Interviewer: On a target helix lined mostly with small and greasy residues, one aspartate carries a negative charge. The protein is a GPW/gp25 family protein from Oceanospirillales, and the binder is a 75-residue minibinder. Here are both chains.

Target: MSESIDIHTGQPLNREQRIVQNIQVILTTPLQSMVMRREVGSRLNELIDNPVNAAWLTDVYAEAAAAIARWEPDFIVDSFQPVSLTPGNVIINIIGKDAQTGQPLTLSEITLNK

Starting binder: SDLVEELKQKLEELKNDEISSEELIDFIKRKSPRLYNIVFRSARELSNDESLSKEIVESMVEAAIRLLEYFPFDN

Predicted complex (target, then binder):
Amino acid sequence: MSESIDIHTGQPLNREQRIVQNIQVILTTPLQSMVMRREVGSRLNELIDNPVNAAWLTDVYAEAAAAIARWEPDFIVDSFQPVSLTPGNVIINIIGKDAQTGQPLTLSEITLNK
Amino acid sequence: SDLVEELKQKLEELKNDEISSEELIDFIKRKSPRLYNIVFRSARELSNDESLSKEIVESMVEAAIRLLEYFPFDN
């Protein structure tokens, strides 16, 4: 009878959908709150606005991996893939697995902006 | 952790030109394939087969060290 709740149209009910939603929230929350480099504010602003290089991307991936490990331990990151690296629009795929089931899980087109 | 200490040592060797950027990346790939796949593999793909400069590799390793000090996941 209670087959689903109205919110299921905008919020997944199963474990996999919850994991995806949580990671999207984690990574779209201001990323600079998770970066602790010398003079982070000034350098991070330069990287976020117009960064396209290996060092910057490694920094982004390190921060994303740390945030996921801290806040969504049910997802184990295996790798990242860049989708779009344009000024103000950073989109990646996240390849990993469900930590409890071991099932492969790829998160497609995750936006890392602002 | 042991990996953090080893990476710091390798980073100093790179800065002193005692090893090459390629040798340091190969070391990381052998010691922690997971770290390599997470933070290094796709950044190298962005470079389109071009050799990464010493300065870029130094910055990449510094970011990896910060990741490991924040969350040591290297097994």

Which residue is that aspartate, and what faces it?

Designer: It is the target's D59. The binder's R66, on helix 4, forms a salt bridge with it. Around that pair, binder helices 3 and 4 cover target alanines such as A54, A62 and A66, while I38 reaches the strand residues V77 and F80. Every structure and every verdict on binding here is computed; nothing has been measured. Each variant is compared with the reference, the best design so far.

Interviewer: The first variant carries A43V and R66L. A43 sits on helix 3 against the target's A54. What happens?

Designer: The modelled interface deteriorates sharply, so the reference stays. The prediction settles on no clear placement, leaving no new contacts to read. A likely factor is that leucine has no charge to pair with D59, though the two mutations can't be separated.

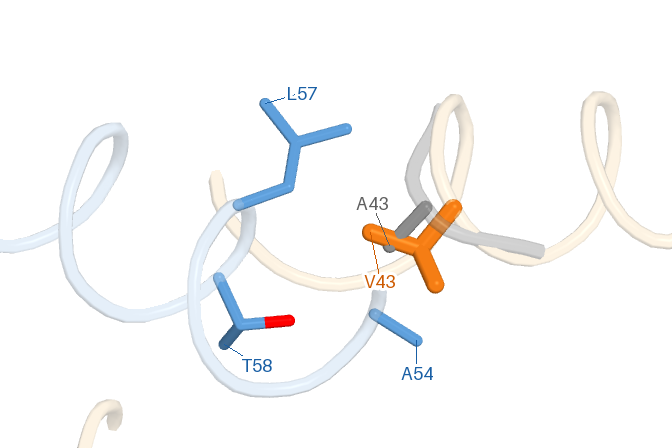
A43V on the binder, with the old side chain gray, the new one orange, and target residues A54, L57 and T58 blue. Dashes in these pictures mark polar contacts in a single prediction; the discussion ignores those that don't recur across predictions.

Interviewer: Next come A43W and L67K. L67 lies on helix 4 over the target's A62, A65 and A66. Does the variant hold?

Designer: No, the modelled interface deteriorates sharply again, and the reference is kept. This variant has no reliable pose either. Lysine probably suits that alanine patch poorly, because it brings a charge to a nonpolar surface. Tryptophan at 43 may share the blame.

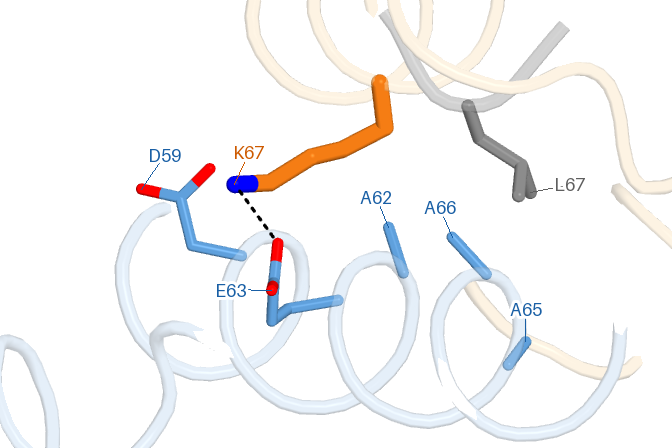
L67K on the binder, near target residues D59, A62, E63, A65 and A66.

Interviewer: Now A43L with F71Y. F71 is in the loop after helix 4, touching the target's A69.

Designer: The modelled interface deteriorates, though less severely, and the reference stands. L43 now meets L57 instead of A54, while Y71 still touches A69. Elsewhere, S42 loses its hydrogen bond to the backbone of F80, M60 loses A55 and A63 loses D59. The bulk of leucine may disturb its surroundings, but F71Y came along too.

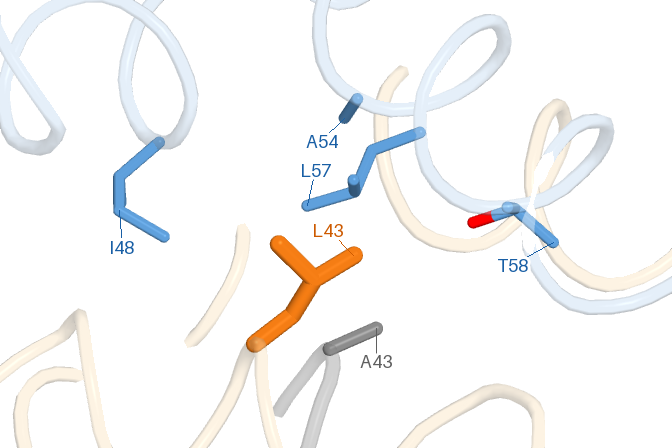
A43L on the binder, near target residues I48, A54, L57 and T58.

Interviewer: R66K keeps the positive charge facing D59. It is paired with Y70P, where Y70 touches the target's M34, A66 and R70 from helix 4. Is the charge enough?

Designer: Not in this pairing: the modelled interface deteriorates sharply and the reference remains. No dependable pose emerges. Proline tends to disrupt helices, so Y70P is a plausible culprit, but R66K can't be cleared.

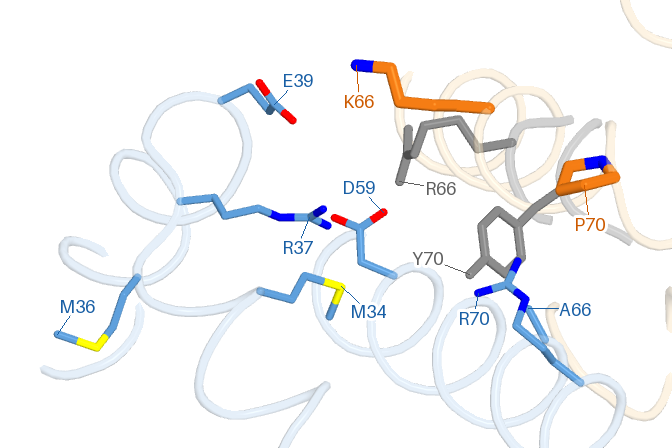
R66K and Y70P on the binder, near target residues M34, M36, R37, E39, D59, A66 and R70.

Interviewer: What about R34I with R66E? R34 sits on helix 3, only grazing the target's I76 and V77.

Designer: A sharp deterioration of the modelled interface, so nothing is carried forward. The pose is again uncertain. Glutamate would put a negative charge near the negative D59, which likely repels it. R34I could also contribute.

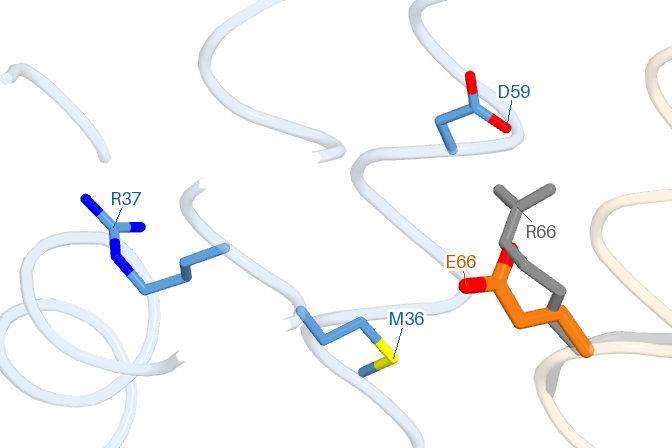
R66E on the binder, near target residues M36, R37 and D59.

Interviewer: V39L and F71V come next. V39, on helix 3, touches the target's T58, Y61 and A62, and its backbone hydrogen-bonds to T58.

Designer: The modelled interface improves, and this variant becomes the reference. L39 keeps the backbone hydrogen bond and its contacts with Y61 and A62, but no longer packs against T58. V71 still meets A69, and I56 on helix 4 gains A55. Those changes are too small to explain the gain, or to divide it between the mutations.

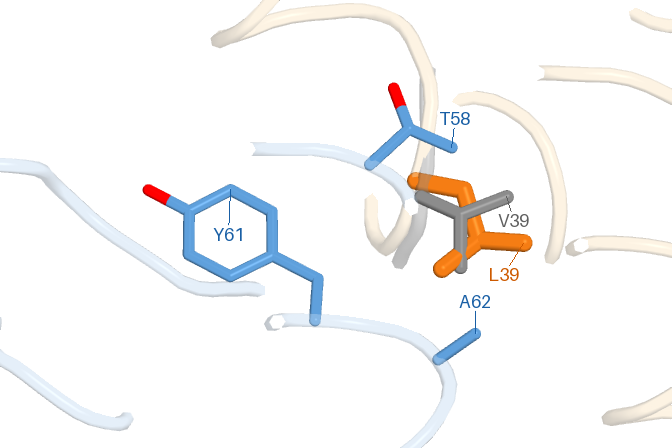
V39L on the binder, near target residues T58, Y61 and A62.

Interviewer: From that reference, I38E and S59F. I38 now touches V77, D78 and F80 on the target strand, and S59 on helix 4 just brushes A55.

Designer: The modelled interface deteriorates sharply, so I38 and S59 stay. No clear pose survives. Glutamate is a poor match for V77 and F80, and its charge probably repels D78. The effect of S59F can't be isolated.

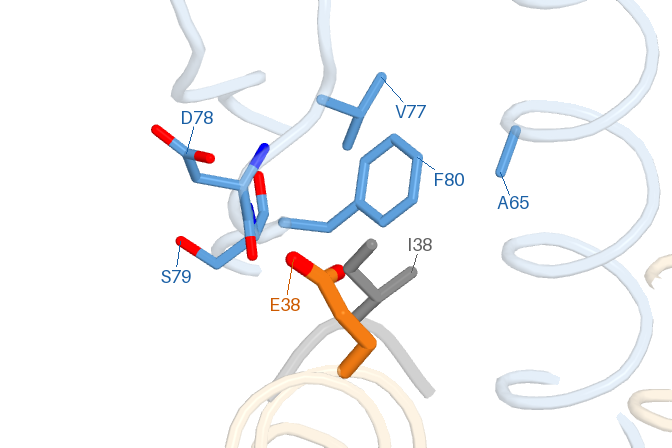
I38E on the binder, laid onto the earlier design's pose, near target residues A65, V77, D78, S79 and F80.

Interviewer: Then N37L, together with L39V, which restores the starting valine. N37 sits at the edge of helix 3, lightly touching D78, S79 and F80.

Designer: The modelled interface deteriorates, and the reference keeps N37 and L39. The contacts don't say why: L37 touches the same residues just as lightly, V39 regains T58 and keeps its backbone hydrogen bond, and L46 even gains L57. Either mutation could be responsible.

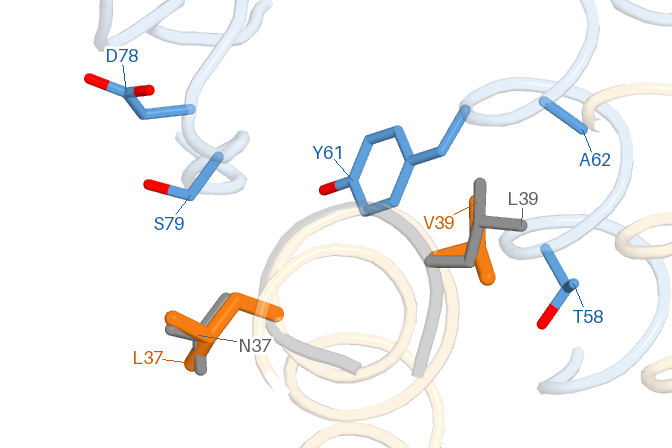
N37L and L39V on the binder, near target residues T58, Y61, A62, D78 and S79.

Interviewer: M60W stands alone. M60 is on helix 4, against the target's A54, A55 and T58. Can a larger aromatic do the job?

Designer: The modelled interface deteriorates sharply, and here the mutation has no partner to blame. W60 keeps A54 and T58 and even adds a hydrogen bond to T58, but contact with A55 is lost, both its own and that of I56. Tryptophan is probably too bulky for this spot. M60 stays in the reference.

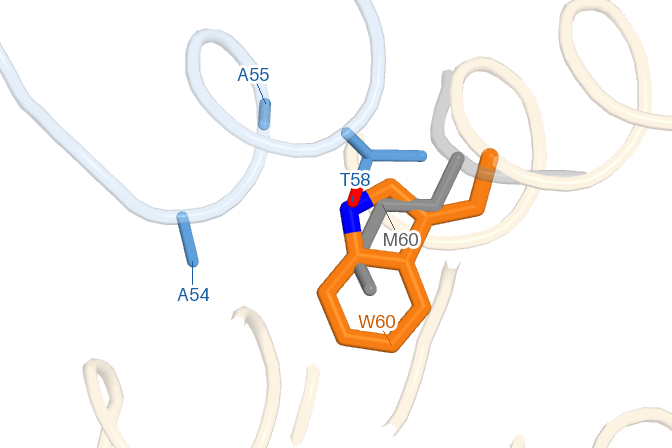
M60W on the binder, near target residues A54, A55 and T58.

Interviewer: Another single mutation, L46V. L46 is on helix 3, touching the target's V52 and N53.

Designer: The modelled interface is essentially unchanged, so the reference stays as it is. The shorter V46 meets L57 in place of V52 and N53. S42 gains a hydrogen bond to Y61, while A43 loses A54. Gains and losses may simply offset each other.

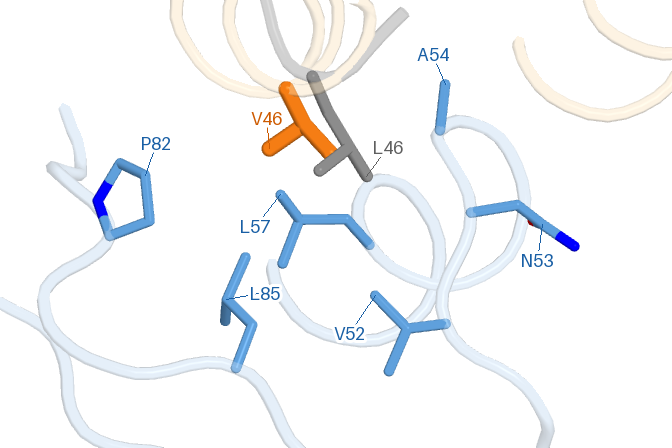
L46V on the binder, near target residues V52, N53, A54, L57, P82 and L85.

Interviewer: The same position again, now L46Y, with A63S. A63 sits on helix 4 beside the target's T58 and D59.

Designer: The modelled interface improves, giving a new reference with Y46 and S63. Y46 spans V52, N53, L57 and L85. S63 still touches T58 and now hydrogen-bonds to D59, and S42 trades packing against Y61 for a hydrogen bond to it. The larger tyrosine plausibly helps by covering more of the greasy surface, but the serine may deserve credit too.

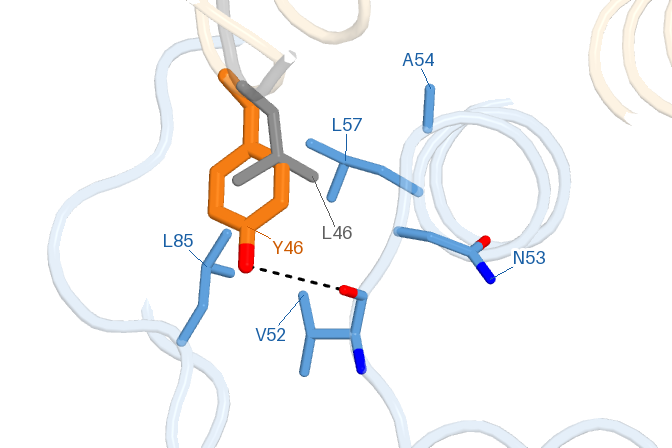
L46Y on the binder, near target residues V52, N53, A54, L57 and L85.

Interviewer: A43G and Y46E? In this reference, A43 touches both A54 and L57.

Designer: The modelled interface deteriorates sharply, and both residues are retained. There is no trustworthy pose to inspect. Glutamate would place a charge among V52, L57 and L85, which likely costs more than it offers. A43G also removes a side chain, so the blame stays shared.

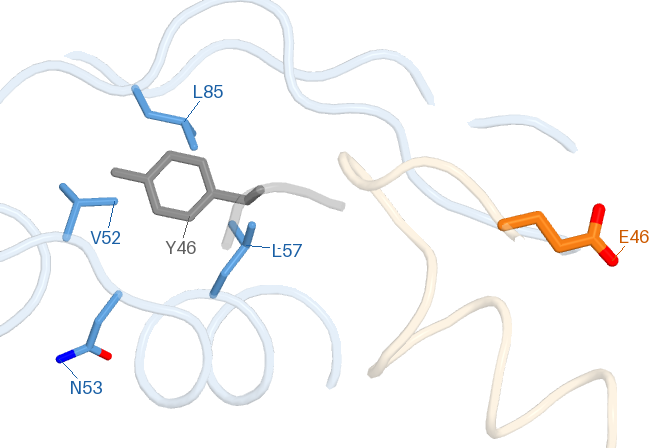
Y46E on the binder, laid onto the earlier design's pose, near target residues V52, N53, L57 and L85.

Interviewer: S42I with I56M. S42, on helix 3, hydrogen-bonds to Y61 and to the backbone of F80, while I56 touches A55 from helix 4.

Designer: A sharp deterioration in the modelled interface; the reference doesn't move. I42 packs against Y61 and P82, but its side chain can't form either hydrogen bond, a likely cost. M56 shifts from A55 to N53. L39 gains T58, while I38 loses D78 and V71 loses A66. How much each mutation matters is unresolved.

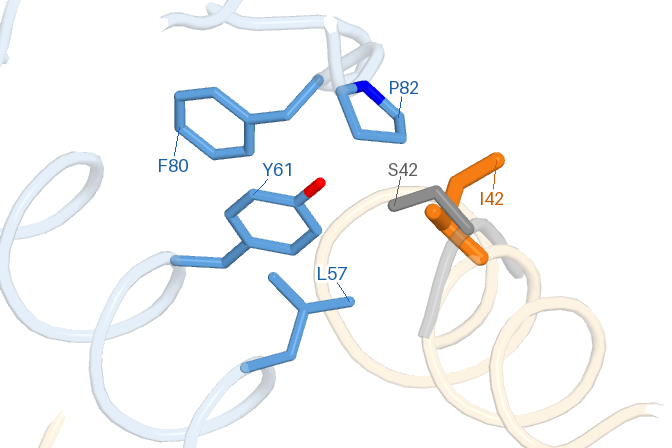
S42I on the binder, near target residues L57, Y61, F80 and P82.

Interviewer: A gentler change at that helix 4 position, I56L, arrives with F73L. F73 is in the tail loop, barely reaching the target's A65.

Designer: Gentle as it looks, the modelled interface deteriorates sharply, and the variant is dropped. L56 keeps A55 and adds A54, while L73 loses its faint touch on A65. Those contacts don't account for so large a drop.

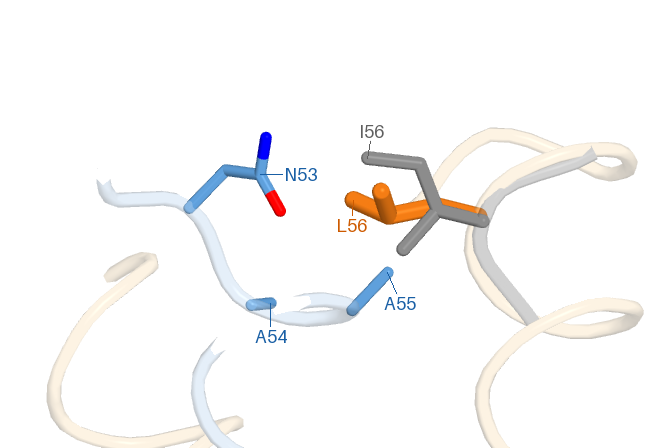
I56L on the binder, near target residues N53, A54 and A55.

Interviewer: L67F is on its own, over the alanines A62, A65 and A66.

Designer: The modelled interface improves, and F67 enters the reference. It touches the same three alanines. S42 gains packing against Y61, and R34 loses a hydrogen bond to the backbone of V77. The broad, nonpolar ring probably suits this patch of small side chains.

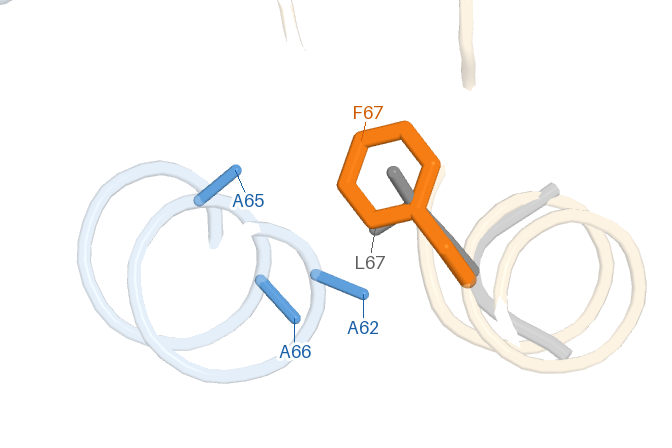
L67F on the binder, near target residues A62, A65 and A66.

Interviewer: And I25L with A43V? I25 is on helix 2, with no steady contact to the target.

Designer: The modelled interface stays about level, so the reference is kept. V43 reaches A54, L57 and Y61, Y46 gains P82, and I56 gains A54. Against that, L39 loses its backbone hydrogen bond to T58, and S42 loses both its hydrogen bond to Y61 and its packing there. The added contacts may be paid for by the lost ones.

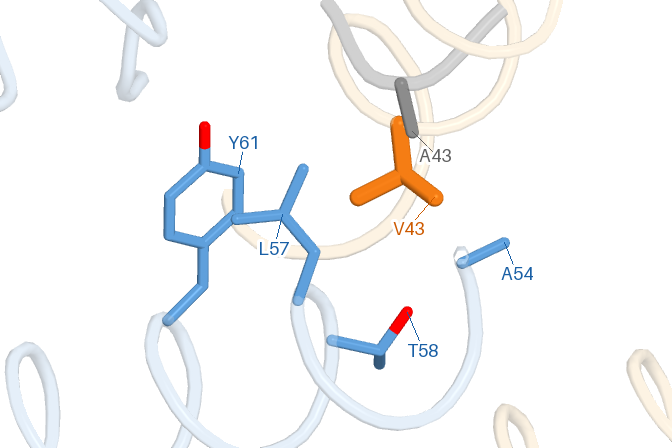
A43V on the binder, near target residues A54, L57, T58 and Y61.

Interviewer: So which design ends up ahead?

Designer: The reference carrying V39L, L46Y, A63S, L67F and F71V. Its modelled interface is far better than the starting design's, and its pose is predicted with confidence.

Final binder: SDLVEELKQKLEELKNDEISSEELIDFIKRKSPRLYNILFRSAREYSNDESLSKEIVESMVESAIRFLEYVPFDN

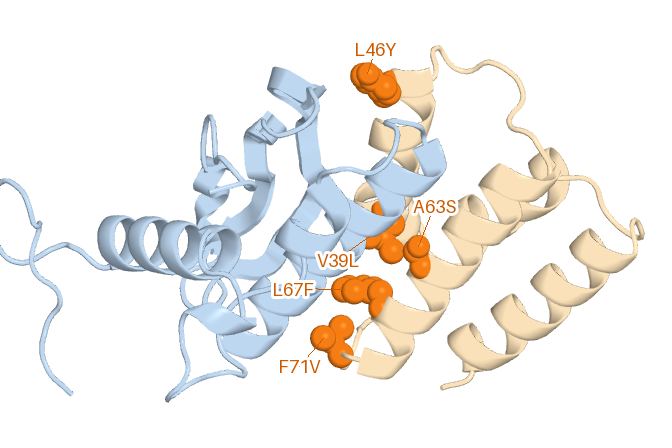
The whole final complex, with the target pale blue, the binder pale orange, and side chains that differ from the start shown as orange spheres.

Interviewer: What does this target want from a binder?

Designer: The predictions favor a nonpolar surface with a few well-placed polar contacts. Over A62, A65 and A66, position 67 wants a broad nonpolar side chain: phenylalanine improves on leucine by itself, while the variant with lysine fails. At 60, facing A54, A55 and T58, methionine is favored, and tryptophan alone is harmful.

Position 46 does well with tyrosine against V52, L57 and L85. Valine merely matches leucine there, and glutamate appears in a failed pair. At 38, isoleucine suits V77 and F80, and an acid beside D78 looks unwise.

For D59, keep arginine at 66: leucine, lysine and glutamate all appear in failing variants, though never alone. Serine at 63 adds a hydrogen bond to D59, but its benefit is tangled with that of Y46. Serine at 42 is worth keeping for its hydrogen bonds to Y61 and the F80 backbone.

Position 43, near A54, seems to want something small: alanine serves, valine is tolerated in one pair, and the variants with glycine, leucine or tryptophan do worse. Isoleucine at 56 is the safer choice by A55. Leucine at 39 and valine at 71 are favored too, with less certainty, because neither was tested alone.

Above all, avoid putting charge on the greasy patches, removing the positive charge opposite D59, or forcing bulk against the small alanines without checking the fit.